# Changing a nanobody against an ASCH domain-containing protein

The target was an ASCH domain-containing protein from an unclassified Desulfovibrio.

Target sequence: MILPTISIMQPWPYAIFHLGKDFENRSWRLPPQYDGVPVLIHTGKKVDKPGLMYLNLEAGFTIPSDLPLGGIVGFAVFTIQCGRRRTSDWAAHGLHNWPIVASGELPFHPCKGSLGFFKVSYPHPLPEEVYVNRY

Starting nanobody, numbered sequentially along the chain: QVQLVETGGGLVQPGGSLKLSCAASGSISSGGAVGWYRQAPGKQRELVATMYMGGRIKSEDSVKGRFTISRDNAKNTVYLQMNSLKPEDTAVYYCNARTYGQDALDYWGQGTQVTVSS

None of these binders was made or tested, so every structure and binding effect described here is a prediction.

1. The first mutant combined S29→P in the binder's CDR1 loop with G101→Q in CDR3, and was predicted to diminish binding greatly. In the starting design, S29 had only grazed target H93, while G101 lay at the edge of target W12 and D48. The mutant could not be placed reliably on the target, so its contacts were unknown. Proline restricts the backbone and glutamine needs much more room than glycine, so either change might have disturbed its loop. The starting design was kept.

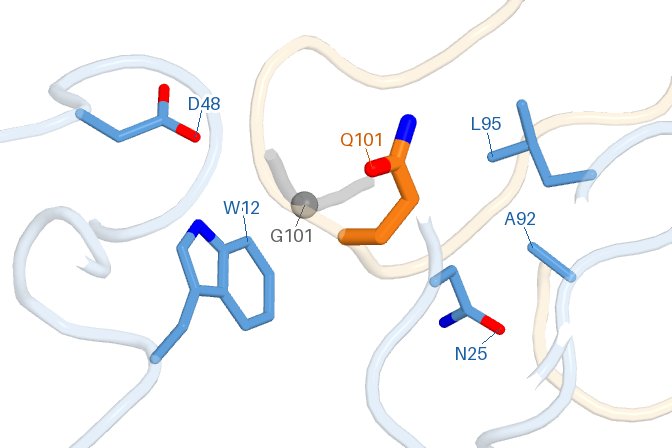
The binder's G101→Q change, with the old residue in gray, the new side chain in orange, and target residues including W12 and D48 in blue. These views use one predicted model apiece and draw its polar contacts as dashes; some don't hold up in repeat predictions, and the text doesn't count them.

2. Y100→L, in CDR3, was expected to hurt binding. The tyrosine had rested against target W12, P50 and Y54, a group of rings well suited to an aromatic partner. With leucine, no dependable binding arrangement emerged. Leucine is hydrophobic too, but it is shorter and not flat, and it probably could not cover the same surface. The change was dropped.

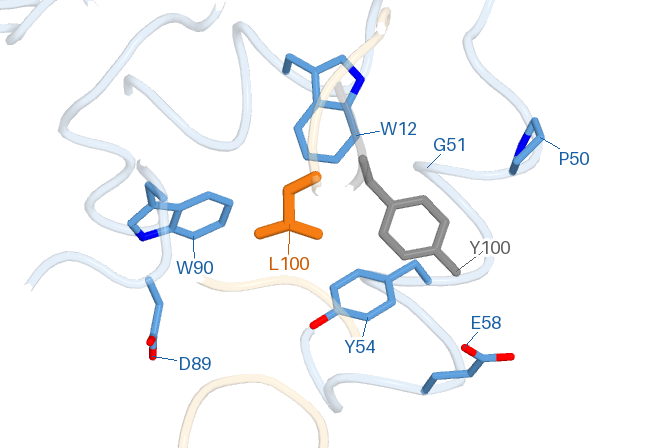
Binder Y100→L, shown with target residues including W12, P50, G51 and Y54.

3. With G31→R in CDR1 and Y100→W in CDR3, the modelled interface deteriorated sharply. Binder G31 had formed a backbone-to-backbone hydrogen bond with target D89, and Y100 had occupied the patch around target W12. The mutant's position on the target was uncertain. Both replacements added bulk, which makes crowding plausible, but the loss could not be assigned to either one. Neither was kept.

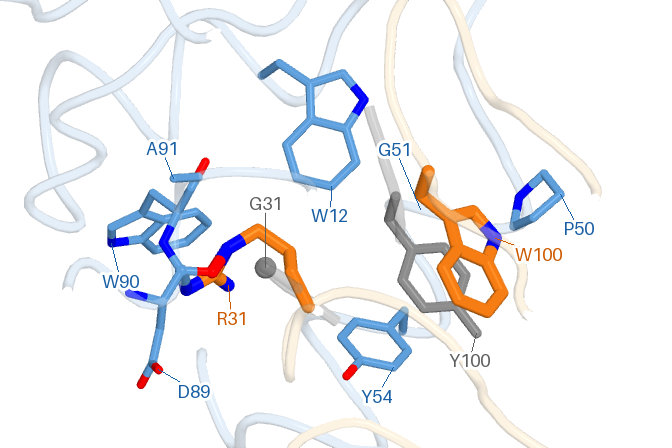
Binder Y100→W and G31→R, with target residues including W12, P50, Y54 and D89.

4. G101→P, in CDR3, was predicted to diminish binding severely. The glycine had made only glancing contact with target W12 and D48, and the proline mutant had no trustworthy placement to compare. Glycine can adopt backbone angles that proline cannot, so its value may have lain in shaping the loop next to binder Y100. A need for a small, flexible residue here would also fit mutant 1. The starting design remained the best design so far.

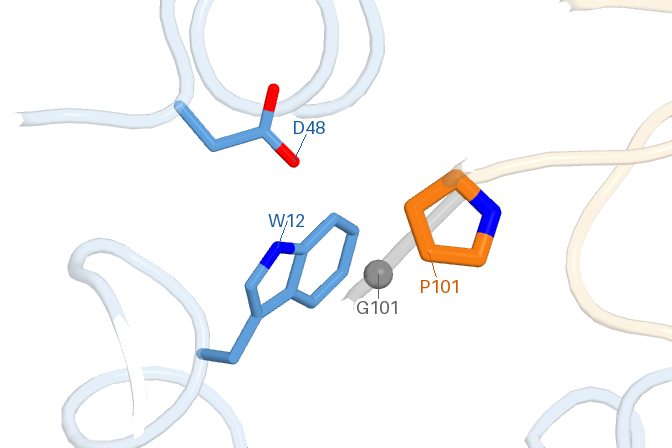
Binder G101→P beside target W12 and D48.

5. R56→Y, in CDR2, left predicted binding about the same. The arginine had lain against target E58 and hydrogen-bonded to its backbone, whereas the tyrosine merely brushed target L57. Those lost contacts might have been expected to carry a cost, so the result suggested that they contributed little in this design. Arginine stayed.

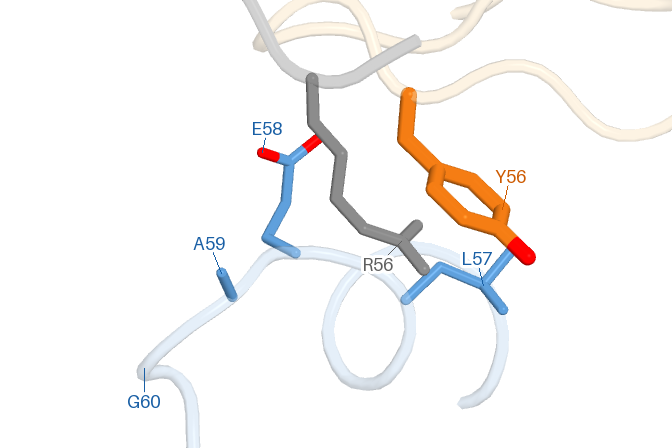
Binder R56→Y with target L57, E58, A59 and G60.

6. S30→Y, in CDR1, made no appreciable difference to expected binding. The serine had skimmed target D89, A91, A92 and H93, and the tyrosine settled more firmly against D89. An acidic residue offers an aromatic ring little hydrophobic surface, which may be why the closer contact brought no benefit. The change was not carried forward.

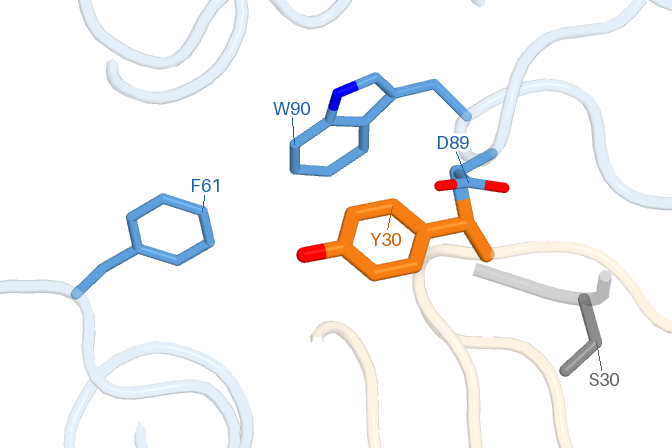
Binder S30→Y near target F61, D89 and W90, with the old binder laid onto the new pose.

7. G54→F, in CDR2, was predicted to boost binding. Where the glycine had scarcely reached target D89, the phenylalanine lay against target F61, D89 and W90. Nearby, binder K58 gained a salt bridge with target E58. The new ring probably covered aromatic surface that glycine had left unused, although the salt bridge may have contributed too. This mutant became the best design so far.

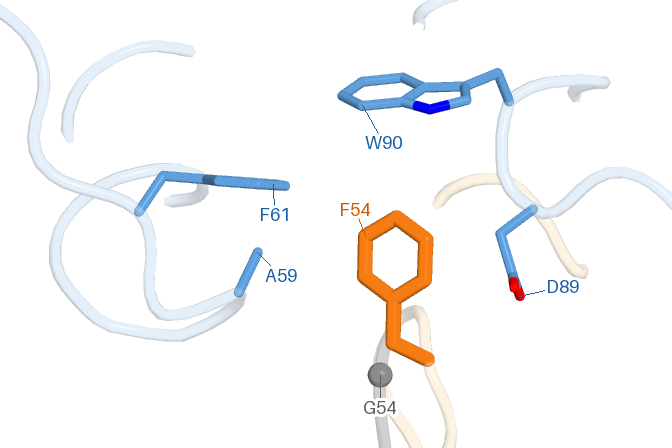
Binder G54→F with target A59, F61, D89 and W90.

8. M53→I, made next to the new F54 in CDR2, was expected to hurt binding. The methionine had contacted target Y54, D89 and W90, with a hydrogen bond from its backbone to Y54. Isoleucine preserved all of these and also reached target A59, so the contacts did not explain the loss. Its branched side chain may have fitted these particular surroundings less comfortably than flexible methionine, which was retained.

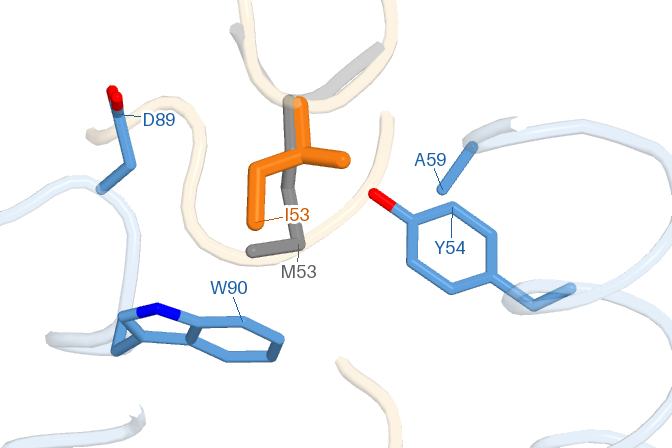
Binder M53→I among target Y54, A59, D89 and W90.

9. On making Y100→D in CDR3, the modelled interface deteriorated greatly. In the best design so far, the tyrosine had nestled against target W12, P50, G51 and Y54. The aspartate mutant yielded no reliable bound structure. A short, charged side chain would cover little of this largely nonpolar patch and would be costly to remove from water, a likely reason that it fared so poorly. Tyrosine stayed.

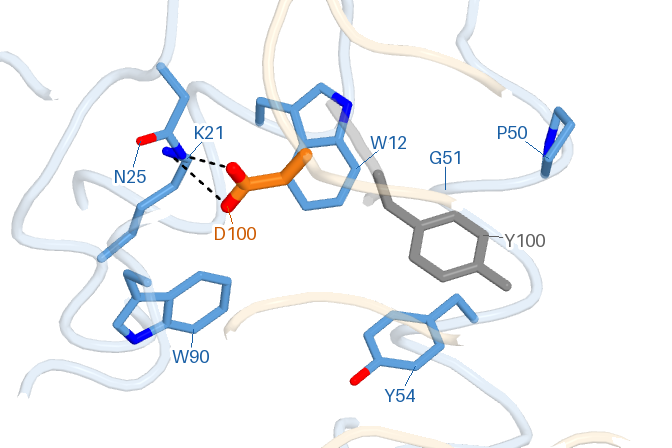
Binder Y100→D, with target residues including W12, P50, G51 and Y54.

10. S27→G, in the binder's CDR1, left expected binding essentially unchanged. Serine and glycine alike made only marginal contact with target H93. Elsewhere, binder Y52 lost a hydrogen bond to target E58, and binder F54 lost contact with target W90. Neither the serine side chain nor those interactions appeared decisive, and the change was set aside.

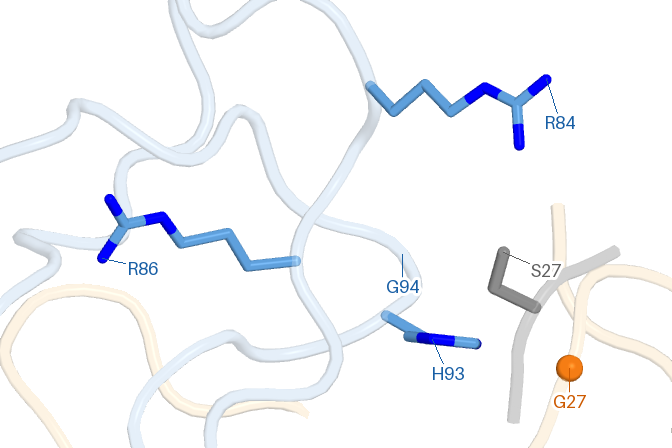
Binder S27→G with target R84, R86, H93 and G94.

11. A33→P in CDR1 and Y52→A in CDR2 were together expected to help binding. A33 had lacked a consistent partner, but P33 rested on target Y54. Binder A52 still touched target Y54 and E58, though without the tyrosine's hydrogen bond to E58. The neighbors adjusted as well: binder M53 gained contact with target A59, and binder R56 with target G60. In exchange, binder G32 lost its backbone hydrogen bond to target Y54, and binder F54 lost contact with target W90. Removing a large ring while adding a compact one may have let the loops settle better around target Y54, but neither change was tried alone. Both entered the best design so far, alongside F54.

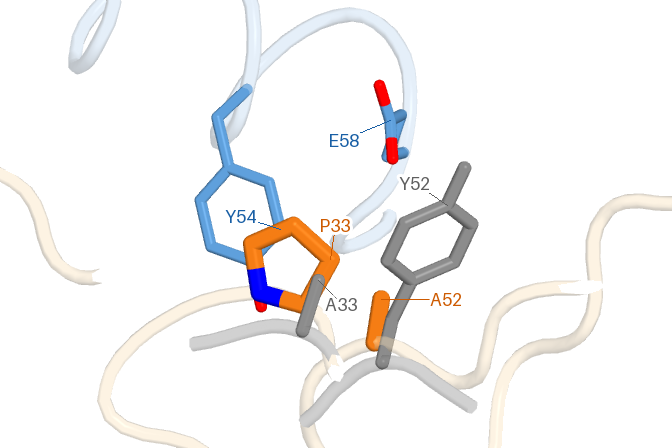
Binder Y52→A and A33→P beside target Y54 and E58.

12. M53→I was tried again, now with P33 and A52 present, and predicted binding held about level. Isoleucine kept the backbone hydrogen bond to target Y54 and the contacts with target A59, D89 and W90, but no longer packed against Y54. The contrast with mutant 8 suggested that the altered neighbors made a branched side chain easier to accommodate. The effect of a change can depend on the design that receives it. With no gain here, methionine remained.

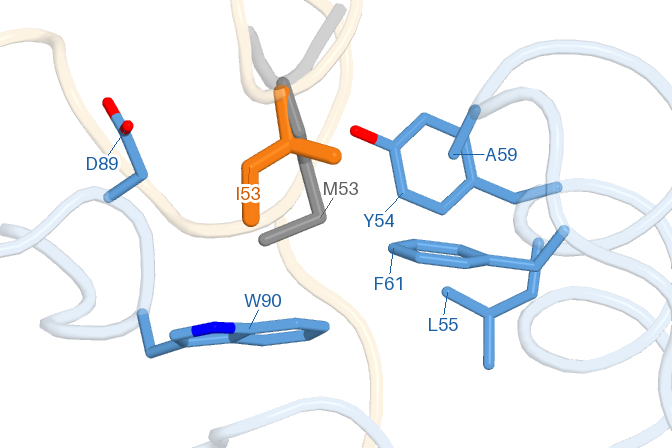
Binder M53→I, with target residues including Y54, A59, D89 and W90.

13. Y100→L, repeated in the best design so far, was predicted to diminish binding greatly. This time the new contacts could be read: leucine held on to target W12 and Y54 and reached W90, but gave up P50 and G51. Binder G101 also lost its backbone hydrogen bond to target D48, and binder Q102 and F54 lost contact with target R26 and D89, respectively. A new backbone hydrogen bond from binder G31 to target Y54 evidently did not compensate. The tyrosine seemed both to fill its own patch and to position the adjoining part of CDR3, and it was kept.

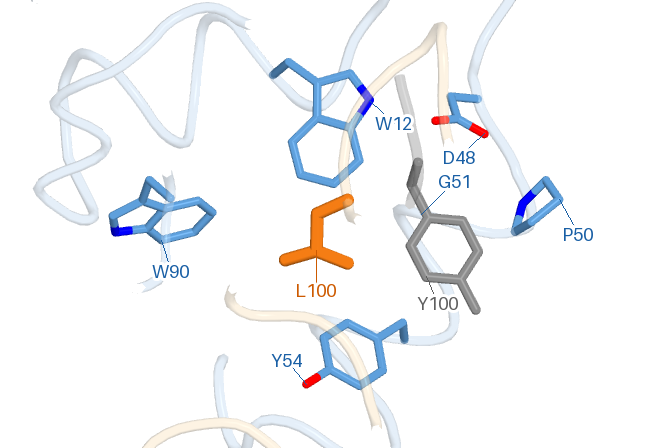
Binder Y100→L with target W12, D48, P50, G51, Y54 and W90.

14. With S29→K in CDR1, the modelled interface improved. The serine had hydrogen-bonded to the backbone of target A91 and H93. The lysine lay along target A91, A92 and H93, bonded to H93 through its own backbone, and formed a hydrogen bond with target N97. Binder G31 switched its backbone hydrogen bond from target D89 to A91, binder S30 traded a hydrogen bond to D89 for packing, and binder T99 gained contact with target L95. No salt bridge appeared, so the benefit probably came from lysine's long carbon chain and the reach of its polar tip. This mutant became the best design so far.

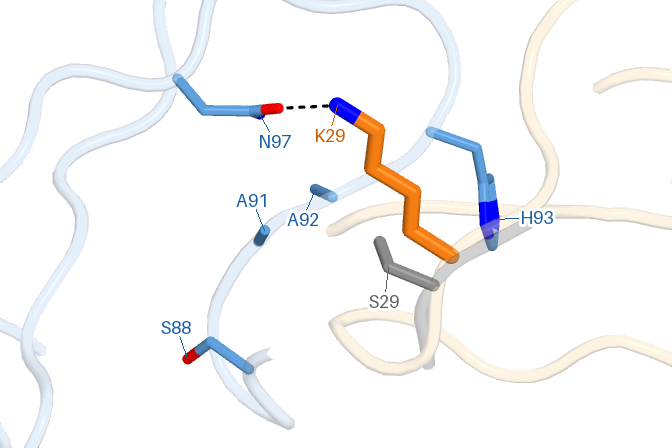
Binder S29→K with target S88, A91, A92, H93 and N97.

15. R98→E, in CDR3, was expected to hurt binding badly. The arginine's backbone had hydrogen-bonded to target H93, whereas the glutamate made no lasting contact with the target. Binder K29 also rearranged. It left target A91 and A92, formed a salt bridge with target D89, and redirected its backbone hydrogen bond to the backbone of H93. Because R98 had bonded through its backbone, the charge reversal probably acted indirectly, perhaps by altering how CDR3 and CDR1 sat around target H93. The change was discarded.

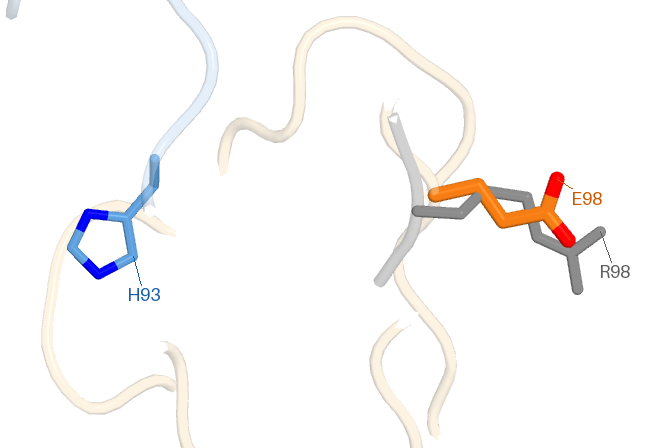
Binder R98→E beside target H93.

The best design overall was mutant 14, which carried S29→K, A33→P, Y52→A and G54→F. It was predicted to bind far better than the starting nanobody, and its interface was modelled with confidence.

Final sequence: QVQLVETGGGLVQPGGSLKLSCAASGSIKSGGPVGWYRQAPGKQRELVATMAMFGRIKSEDSVKGRFTISRDNAKNTVYLQMNSLKPEDTAVYYCNARTYGQDALDYWGQGTQVTVSS

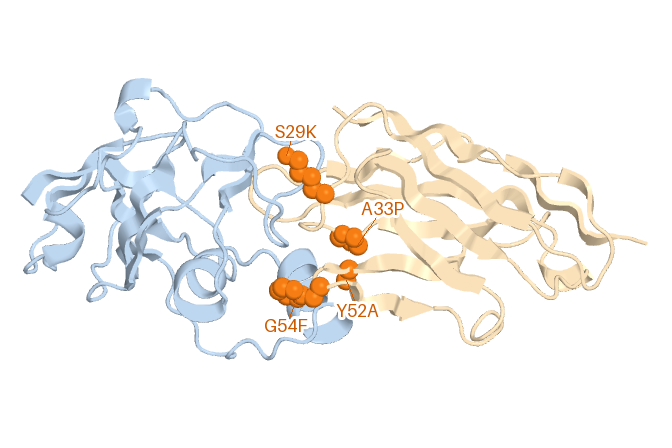
The whole final complex, with the target in pale blue, the binder in pale orange, and the side chains that differ from the start as orange spheres.

Against this target, the predictions favored a CDR3 with tyrosine at position 100, covering target W12, P50, G51 and Y54. They also favored glycine at 101, with its backbone bonded to target D48, and arginine at 98, beside target H93. Binder Q102, D103 and L105 extended the interface to target M9, R26, S27, G94 and L95, but were never varied, so their preferences remained unknown.

In the other loops, the predictions favored an aromatic ring at binder position 54, against target F61 and D89, and a hydrophobic side chain at 53, where methionine was more dependable than isoleucine. Proline at 33 and alanine at 52 were favored as a pair around target Y54, as was a long, hydrogen-bonding lysine at 29, running along target A91 to H93 and reaching N97. Binder positions 27, 30 and 56 each tolerated the one replacement tried. The changes to avoid, according to the predictions, were leucine or aspartate at 100, proline at 101 and a negative charge at 98, along with the pairings of S29→P with G101→Q and G31→R with Y100→W.